Minibinder variants against 7,8-dihydroneopterin aldolase

The target was 7,8-dihydroneopterin aldolase from Bacillota, an enzyme of folate biosynthesis.

Target sequence: MDKILISGLKVFAYHGVNPEEKRDGQNFILDISAGVDLSRACRSDRLEDTVSYAKIIKTALRAMTESSCDLLERAAQRVADRIFEEYPPVMELSVLLKKPEAPIRADFGYVAVSIHRKRGEPVA

Starting minibinder, 80 residues: VEELARTPRVQEIIRDAARVLMRAEGLSPDEAFREAERLFLEFARAARARGLSDREITREFRDLVGRAFNEALRRLNSAQ

Here is the predicted structure of the unmutated complex.
Amino acid sequence: MDKILISGLKVFAYHGVNPEEKRDGQNFILDISAGVDLSRACRSDRLEDTVSYAKIIKTALRAMTESSCDLLERAAQRVADRIFEEYPPVMELSVLLKKPEAPIRADFGYVAVSIHRKRGEPVA
Amino acid sequence: VEELARTPRVQEIIRDAARVLMRAEGLSPDEAFREAERLFLEFARAARARGLSDREITREFRDLVGRAFNEALRRLNSAQ
Repeated sequence: MDKILISGLKVFAYHGVNPEEKRDGQNFILDISAGVDLSRACRSDRLEDTVSYAKIIKTALRAMTESSCDLLERAAQRVADRIFEEYPPVMELSVLLKKPEAPIRADFGYVAVSIHRKRGEPVA
Repeated sequence: VEELARTPRVQEIIRDAARVLMRAEGLSPDEAFREAERLFLEFARAARARGLSDREITREFRDLVGRAFNEALRRLNSAQ
């Protein structure tokens, strides 16, 4: 399936279980892959025949910032839910949510959750 | 404050601020970095004069830049 890719989307938000995270916030990084049939837009060159990636970015921003979540899993699922709700042509989503600003000085790049969802698929 | 600006953590925040400036002001990468560094130093000197520690200065600047990043995202042209 054709994809719209958003890579390295940095969003400042307050997710986390720790009180310091909820108070101070941190940067998160989103990679989003949206499955959309692009064949019509490829022929027509019309914006109405695709899904705007700027609009997907704004939806992801709202989902990330409207309230804090304790878990990355919940935040990632909310991003997916809002994109499916707002963009009917999106038939599948992959959301990688990275938390690169670890409070520990240990040598790792990030912790992350990665989810993959198809439209209408029950969350089990 | 110049020594604080050279720390890896502050350098990352300055690079983020430069990315905001490139998008908002149309500056080249070098111009945006120099302006972001100037803004950090101005911020840090004012914060130091208020009695803030290096940790507090870094945290407040990160918060400021993070919110600026979010605002830049809110202003993206949706016609694209």

The target site included strand residues Leu9 to Phe12, a polar patch around Asp24, Gln26, Asn27 and Glu101, and a helical surface bearing Tyr53, Ala54, Ile57, Lys58 and Leu61. The binder met it mainly with helix 4 and the C-terminal loop. All structures were computed, and every effect on binding was judged from a model's assessment of the interface rather than measured. Each trial mutated the current lead, initially the starting design, and only improvements were carried forward.

Trial 1 made L76E in the binder's terminal loop, where Leu76 lay against target Ile57 and hydrogen-bonded through its backbone to Lys58. The mutation yielded a far looser predicted binder. The variant could not be placed reliably, perhaps because a carboxylate was a poor partner for the nonpolar isoleucine.

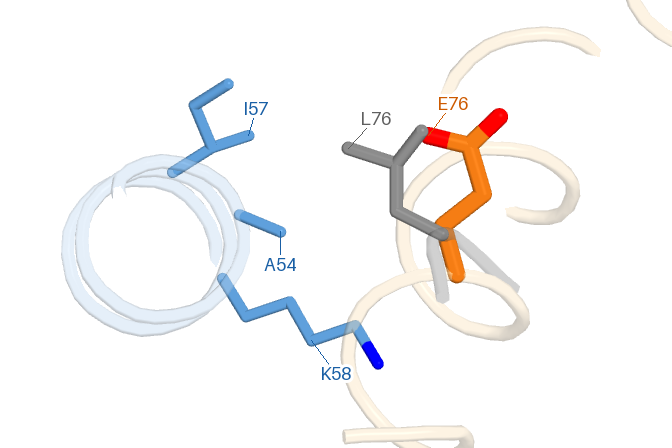
L76E laid onto the earlier design's pose, with the old side chain in gray, the new one in orange, and target Ala54, Ile57 and Lys58 in blue. Dashes in these pictures mark polar contacts in a single prediction; the text follows the consensus of the predictions, so the two can differ.

Trial 2 made L73F in helix 4, where binder Leu73 touched target Leu9 and Leu61. The computed verdict on binding was strongly unfavorable. No dependable pose emerged. Since phenylalanine is also hydrophobic, the likely problem was its larger, rigid ring.

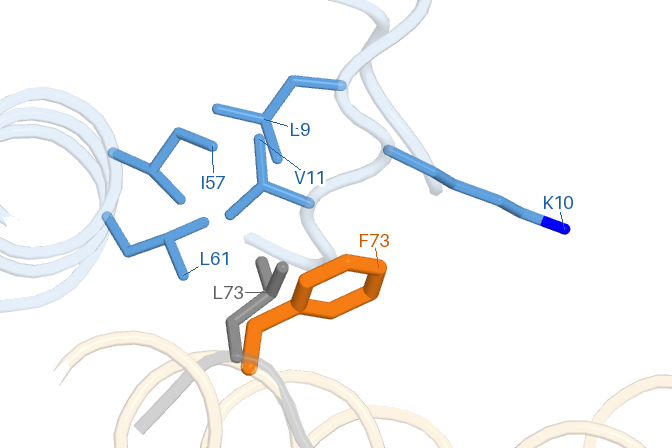
L73F among target Leu9, Val11, Ile57 and Leu61.

Trial 3 combined R62Q and S78D. Binder Arg62, in helix 4, formed a salt bridge with target Glu101 and a hydrogen bond to the Gly25 backbone. Binder Ser78, in the loop, touched target Lys55 and hydrogen-bonded to Ser52 and Lys58. Next to the current lead, the variant was predicted to bind far worse. Its placement was uncertain, and the loss could not be assigned to either mutation.

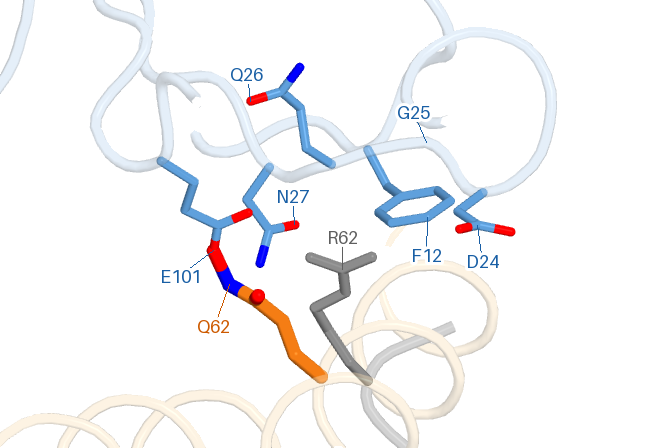
R62Q near target Gly25, Gln26, Asn27 and Glu101.

Trial 4 paired D63H with L76M. Binder Asp63, in helix 4, rested on target Phe12, while binder Leu76 contacted target Ile57 and Lys58. The prediction marked this as probably a better binder, and it became the current lead. His63 touched target Tyr14 and hydrogen-bonded to the Asp24 backbone, although binder Arg62 lost its bond to target Gly25. Met76 kept the backbone hydrogen bond and spread across target Ala54, Ile57 and Lys58. A flexible nonpolar chain plausibly suited that surface, but either mutation could have supplied the gain.

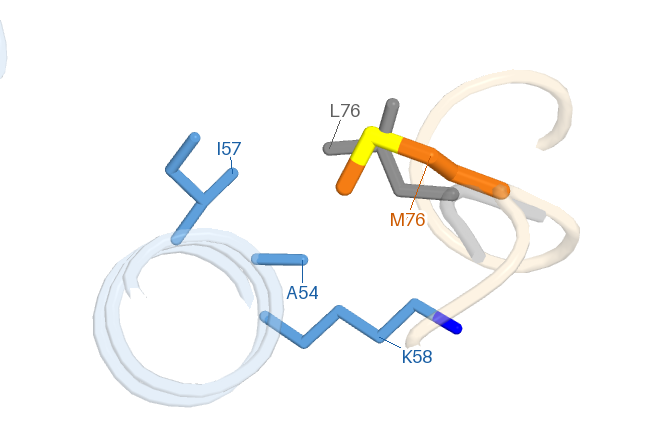
L76M beside target Ala54, Ile57 and Lys58.

Trial 5 made D16E in helix 2 and R74K in helix 4. Binder Asp16 had a salt bridge to target Lys10 and a hydrogen bond to Asn27, and binder Arg74 leaned on target Leu61. Together the mutations yielded a looser predicted binder, with no trustworthy pose. Both preserved charge, suggesting that side-chain length or shape mattered at one or both positions.

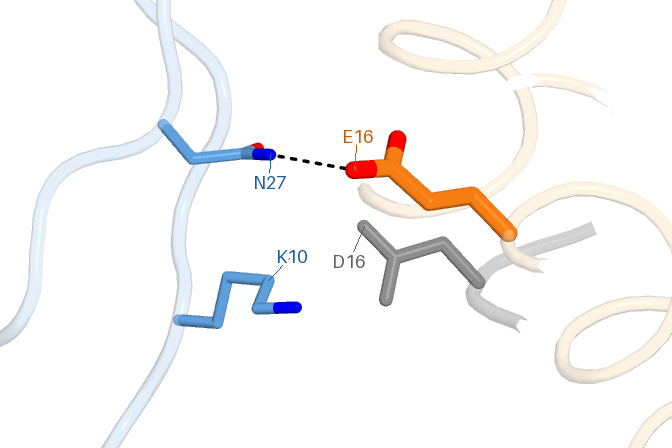
D16E with target Lys10 and Asn27.

Trial 6 introduced R62D and G66Q in helix 4. Binder Arg62 paired with target Glu101, and binder Gly66 only grazed target Phe12. The modelled binding verdict was unfavorable, and the new contacts were unresolved. Glutamine may have lacked room where glycine had been, though this trial could not separate that from the charge reversal.

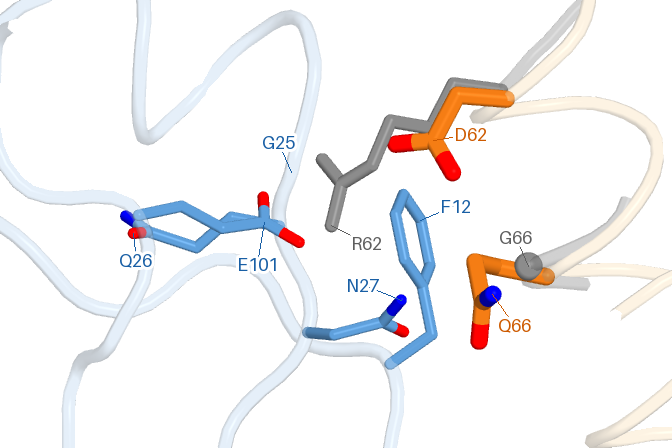
R62D and G66Q laid onto the earlier design's pose, near target Phe12, Asn27 and Glu101.

Trial 7 combined R59Y and N77W. Binder Arg59, in helix 4, formed a salt bridge with target Asp24 close to Arg23, while binder Asn77, in the loop, brushed target Ala54 and Lys58. Compared with the current lead, the variant was expected to bind far worse. It had no well-defined placement. Loss of the salt bridge or the added aromatic bulk could have been responsible.

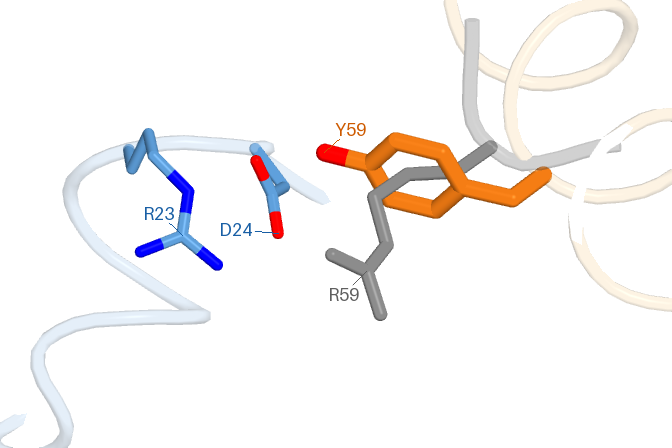
R59Y beside target Arg23 and Asp24.

Trial 8 made F69W in helix 4, where binder Phe69 lay against target Lys10. The calculation rated it a probable improvement in binding, and it joined D63H and L76M in the current lead. Trp69 kept the contact and added a hydrogen bond to the Lys10 backbone, a likely benefit of the indole NH that phenylalanine lacks. Elsewhere, binder Arg9 gained a salt bridge with target Glu101, and binder Arg19 no longer sat near the like charge of target Lys10.

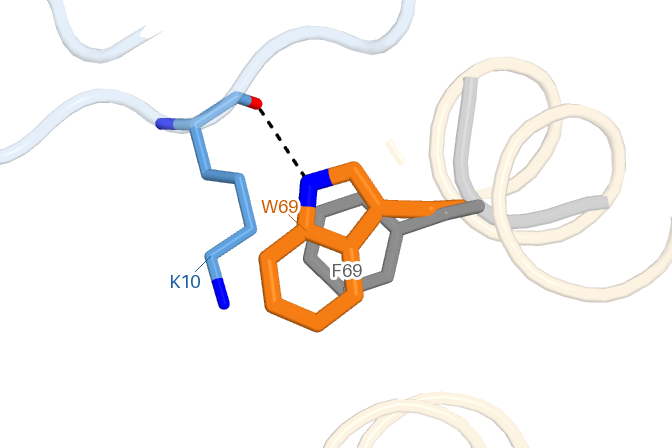
F69W with target Lys10.

Trial 9 made N70S in helix 4. Binder Asn70 hydrogen-bonded to the target Phe12 backbone and nestled against Phe12 and Leu61. This mutation gave a much looser predicted binder. The pose was uncertain, but serine was probably too short to supply the same bond and packing.

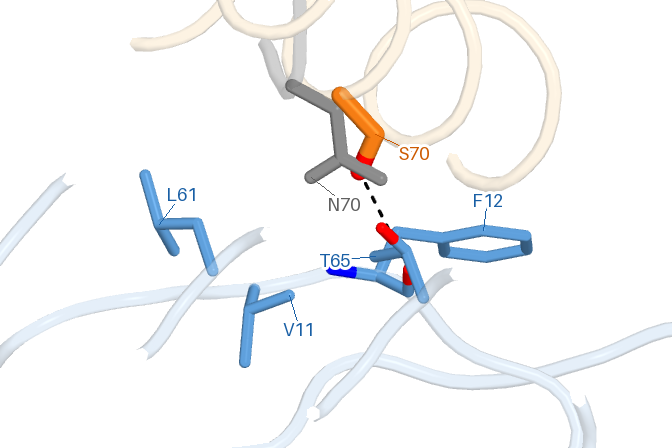
N70S among target Val11, Phe12, Leu61 and Thr65.

Trial 10 made L73I at the binder leucine touching target Leu9 and Leu61. The computed binding verdict was neutral, so leucine stayed. Ile73 retained the Leu61 contact but not the one with Leu9, suggesting that an aliphatic side chain of equal size could fill the space adequately.

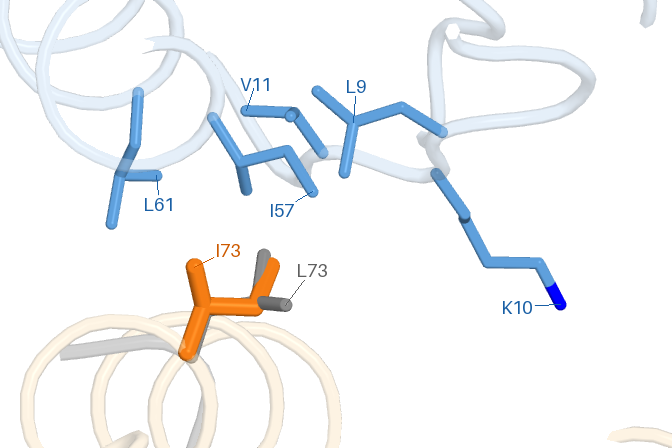
L73I with target Leu9, Ile57 and Leu61.

Trial 11 made L73Y, again replacing the binder's contact with target Leu9 and Leu61. Next to the current lead, the variant was predicted to bind far worse. Tyr73 touched target Leu9 and Ile57, while binder Met76 lost its packing on target Ala54 and Ile57, and binder Arg74 lost a backbone hydrogen bond to target Lys58. The ring apparently made room for itself at its neighbours' expense.

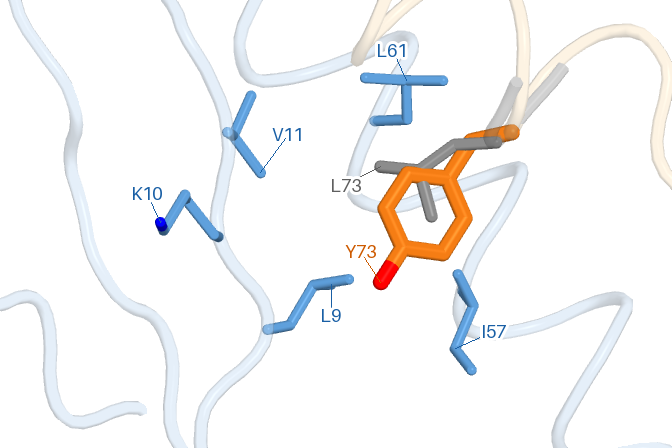
L73Y with target Leu9, Ile57 and Leu61.

Trial 12 applied L73F to the updated lead, in which binder Leu73 still met target Leu9 and Leu61. The prediction marked it as probably a much worse binder. It again lacked a reliable pose, consistent with a space too tight for an aromatic ring.

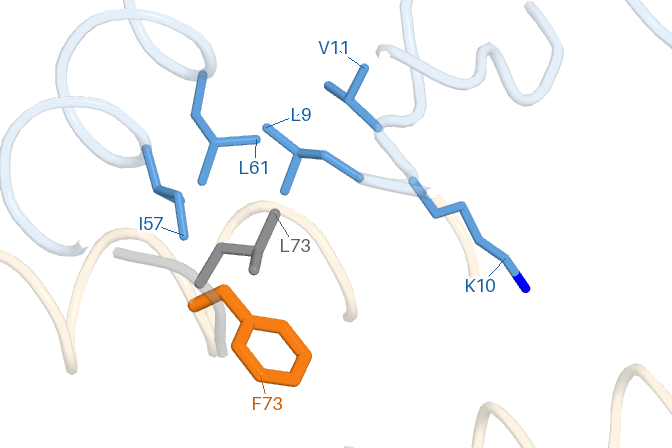
L73F near target Leu9, Lys10, Val11, Ile57 and Leu61.

Trial 13 paired D16H with L73V, altering the binder's salt-bridge partner for target Lys10 and its contact with Leu9 and Leu61. The pair yielded a looser binder in the model. His16 touched target Lys10 without a salt bridge, and Val73 reached only target Leu61. Binder His63 gained packing on target Phe12 and Asp24, but binder Arg9 and Arg59 lost contacts with target Glu101 and Asp24, respectively. The missing charge, the smaller side chain or both may explain the decline.

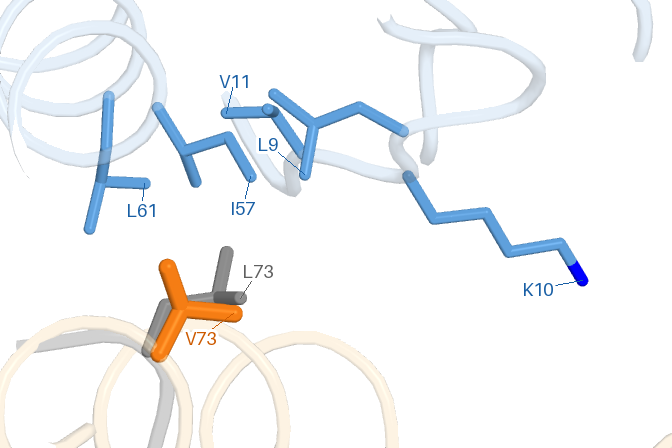
L73V among target Leu9, Ile57 and Leu61.

Trial 14 made H63N, where binder His63 touched target Tyr14 and hydrogen-bonded to it and to the Asp24 backbone. The predicted verdict on binding was neutral, and histidine was retained. Asn63 kept the bond to target Asp24 and rested on Phe12 instead of Tyr14. Donating a hydrogen bond may therefore have mattered more than having a ring.

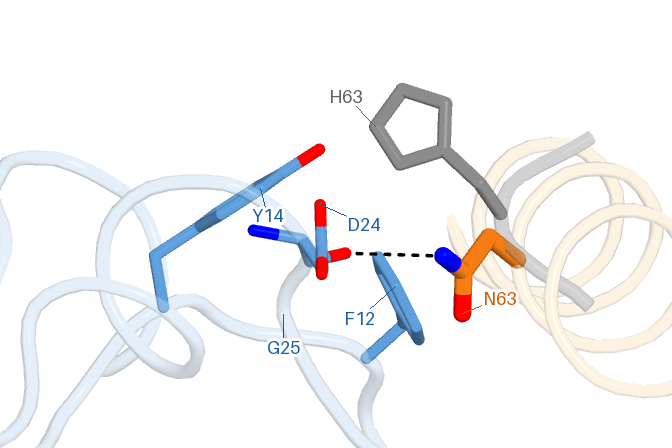
H63N near target Phe12, Tyr14 and Asp24.

Trial 15 combined W69Y and N70Q. Binder Trp69 and Asn70 hydrogen-bonded to the target backbone at Lys10 and Phe12, respectively. Against the current lead, the variant was computed to bind far worse, and no pose could be trusted. Both new side chains could donate hydrogen bonds, but one or both may have put the donor in an unsuitable place for the relatively fixed strand.

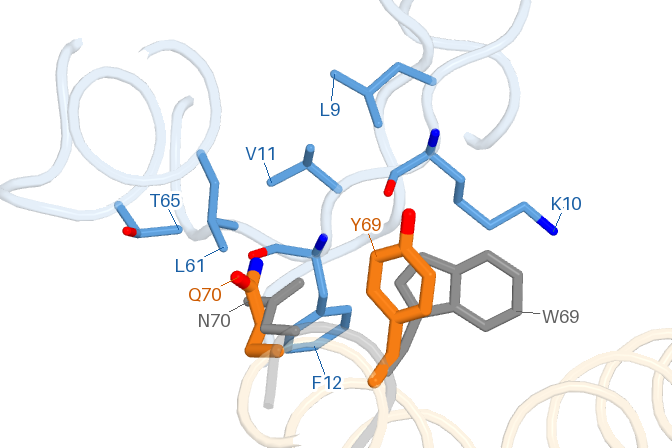
W69Y and N70Q laid onto the earlier design's pose, with target Lys10, Phe12 and Leu61.

Trial 16 made Q80V at the binder's C terminus, where Gln80 lay on target Tyr53 and hydrogen-bonded through its backbone to Ser52. The model rated this as probably a neutral change, and it was not kept. Val80 preserved both contacts and added a backbone-to-backbone bond with target Tyr53, suggesting that the glutamine amide was dispensable.

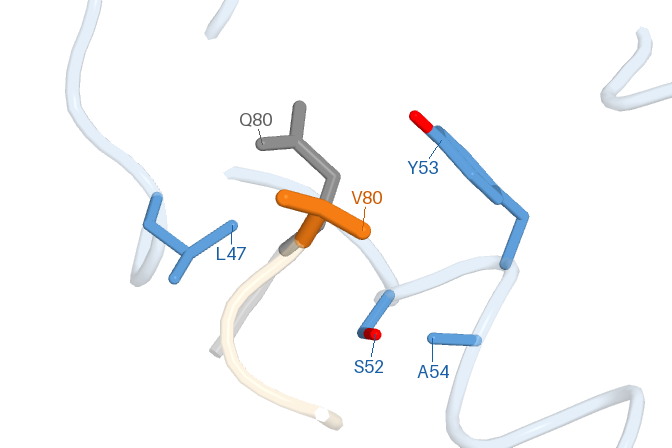
Q80V beside target Leu47, Ser52, Tyr53 and Ala54.

Trial 17 made R62D alone. Binder Arg62 touched target Gln26 and formed a salt bridge with Glu101. The mutation yielded a tighter predicted binder and entered the current lead. Asp62 hydrogen-bonded to target Asn27 through both backbone and side chain, despite the nearby negative charge of Glu101. Binder Arg59 left target Arg23 and Asp24 to pair with Glu101, which binder Arg9 released, and binder His63 gained packing on target Phe12 and Gln26. These rearrangements probably outweighed the repulsion. The result cast suspicion on G66Q in trial 6, although that variant also lacked Trp69.

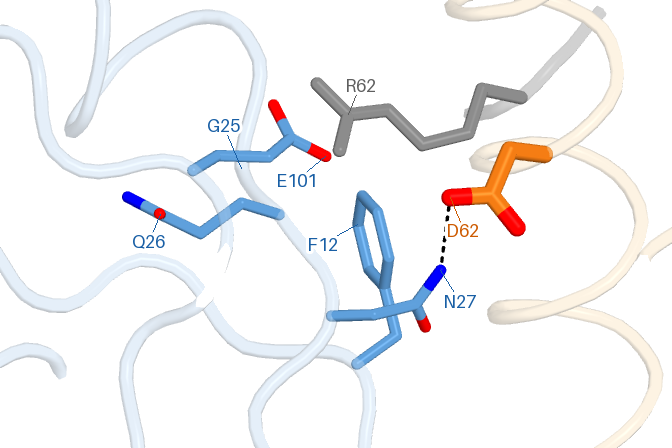
R62D near target Phe12, Gln26, Asn27 and Glu101.

Trial 18 made N77D in the loop, where binder Asn77 had only glancing contact with target Ala54. The computed binding verdict was neutral, and the lead was unchanged. Asp77 remained just as peripheral, which likely explained the tolerance, although binder Gln80 lost its backbone bond to target Ser52.

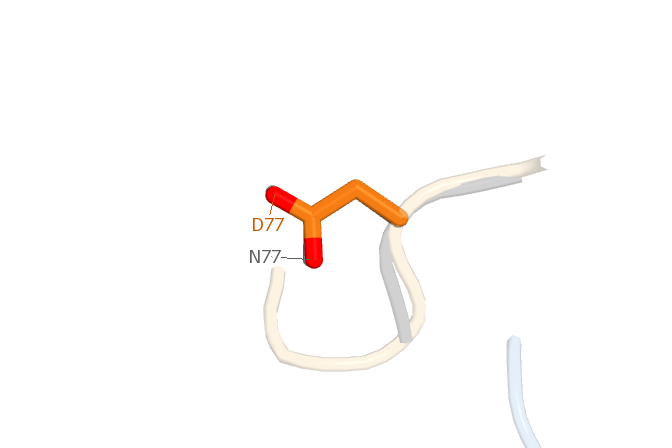
N77D, with no target residue close enough to be drawn.

Trial 19 combined R67W and Q80S. Binder Arg67, in helix 4, rested on target Phe12, while binder Gln80 lay against target Tyr53 and hydrogen-bonded with Ser52, Tyr53 and Ala54. Next to the current lead, the variant was predicted to bind worse. Trp67 still touched target Phe12, but Ser80 contacted only target Leu47. Binder Ser78 traded its hydrogen bond to target Lys58 for packing on Ala54 and Lys58. A less secure tail was a plausible cause, though R67W could have contributed.

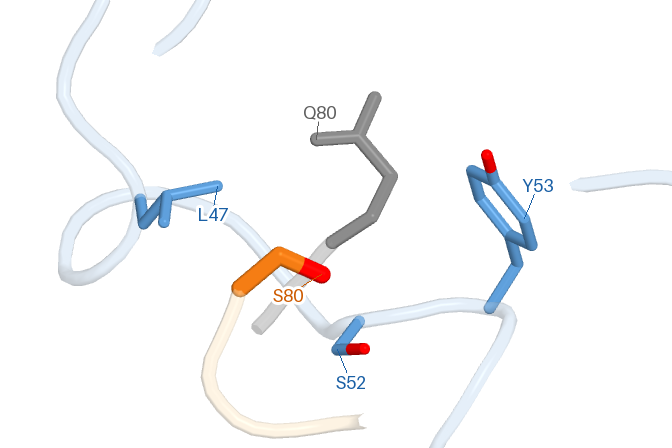
Q80S with target Leu47, Ser52 and Tyr53.

The best design overall was the lead from trial 17, carrying R62D, D63H, F69W and L76M. It was predicted to bind far better than the starting design, and its interface was modelled with confidence.

Final sequence: VEELARTPRVQEIIRDAARVLMRAEGLSPDEAFREAERLFLEFARAARARGLSDREITREFDHLVGRAWNEALRRMNSAQ

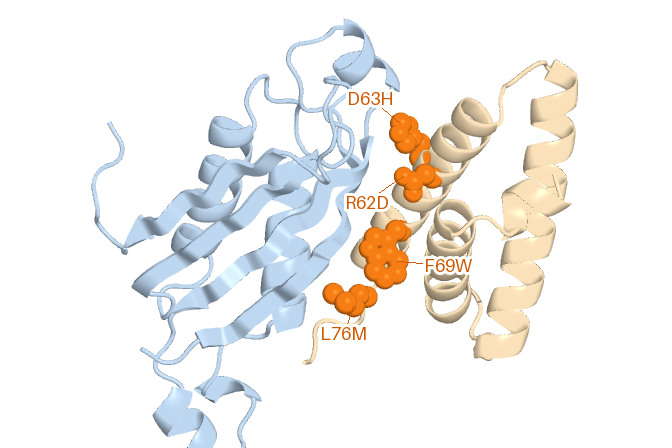
The whole final complex, with the target in pale blue, the binder in pale orange and the side chains changed by R62D, D63H, F69W and L76M as orange spheres.

Overall, the predictions favored a binder whose helix 4 hydrogen-bonded to the target's strand backbone, with tryptophan at 69 facing target Lys10 and asparagine at 70 facing target Phe12. They favored leucine or isoleucine at binder position 73, and a nonpolar side chain at 76 against target Ile57, where methionine arrived as part of a beneficial pair. At the polar patch, they favored aspartate at 62 for target Asn27, with binder Arg59 available for target Glu101, and histidine or asparagine at 63. The best design also kept binder Asp16 opposite target Lys10, and a tail held along target Ser52 to Lys58 by binder Ser78 and Gln80, the latter replaceable by valine.

The clearest things to avoid, according to the predictions, were aromatic rings at binder position 73, glutamate at 76 and serine at 70. Replacing binder Asp16, Arg59 or Ser78, enlarging Gly66 and shortening Gln80 to serine also warranted caution, though each was tested only alongside another mutation.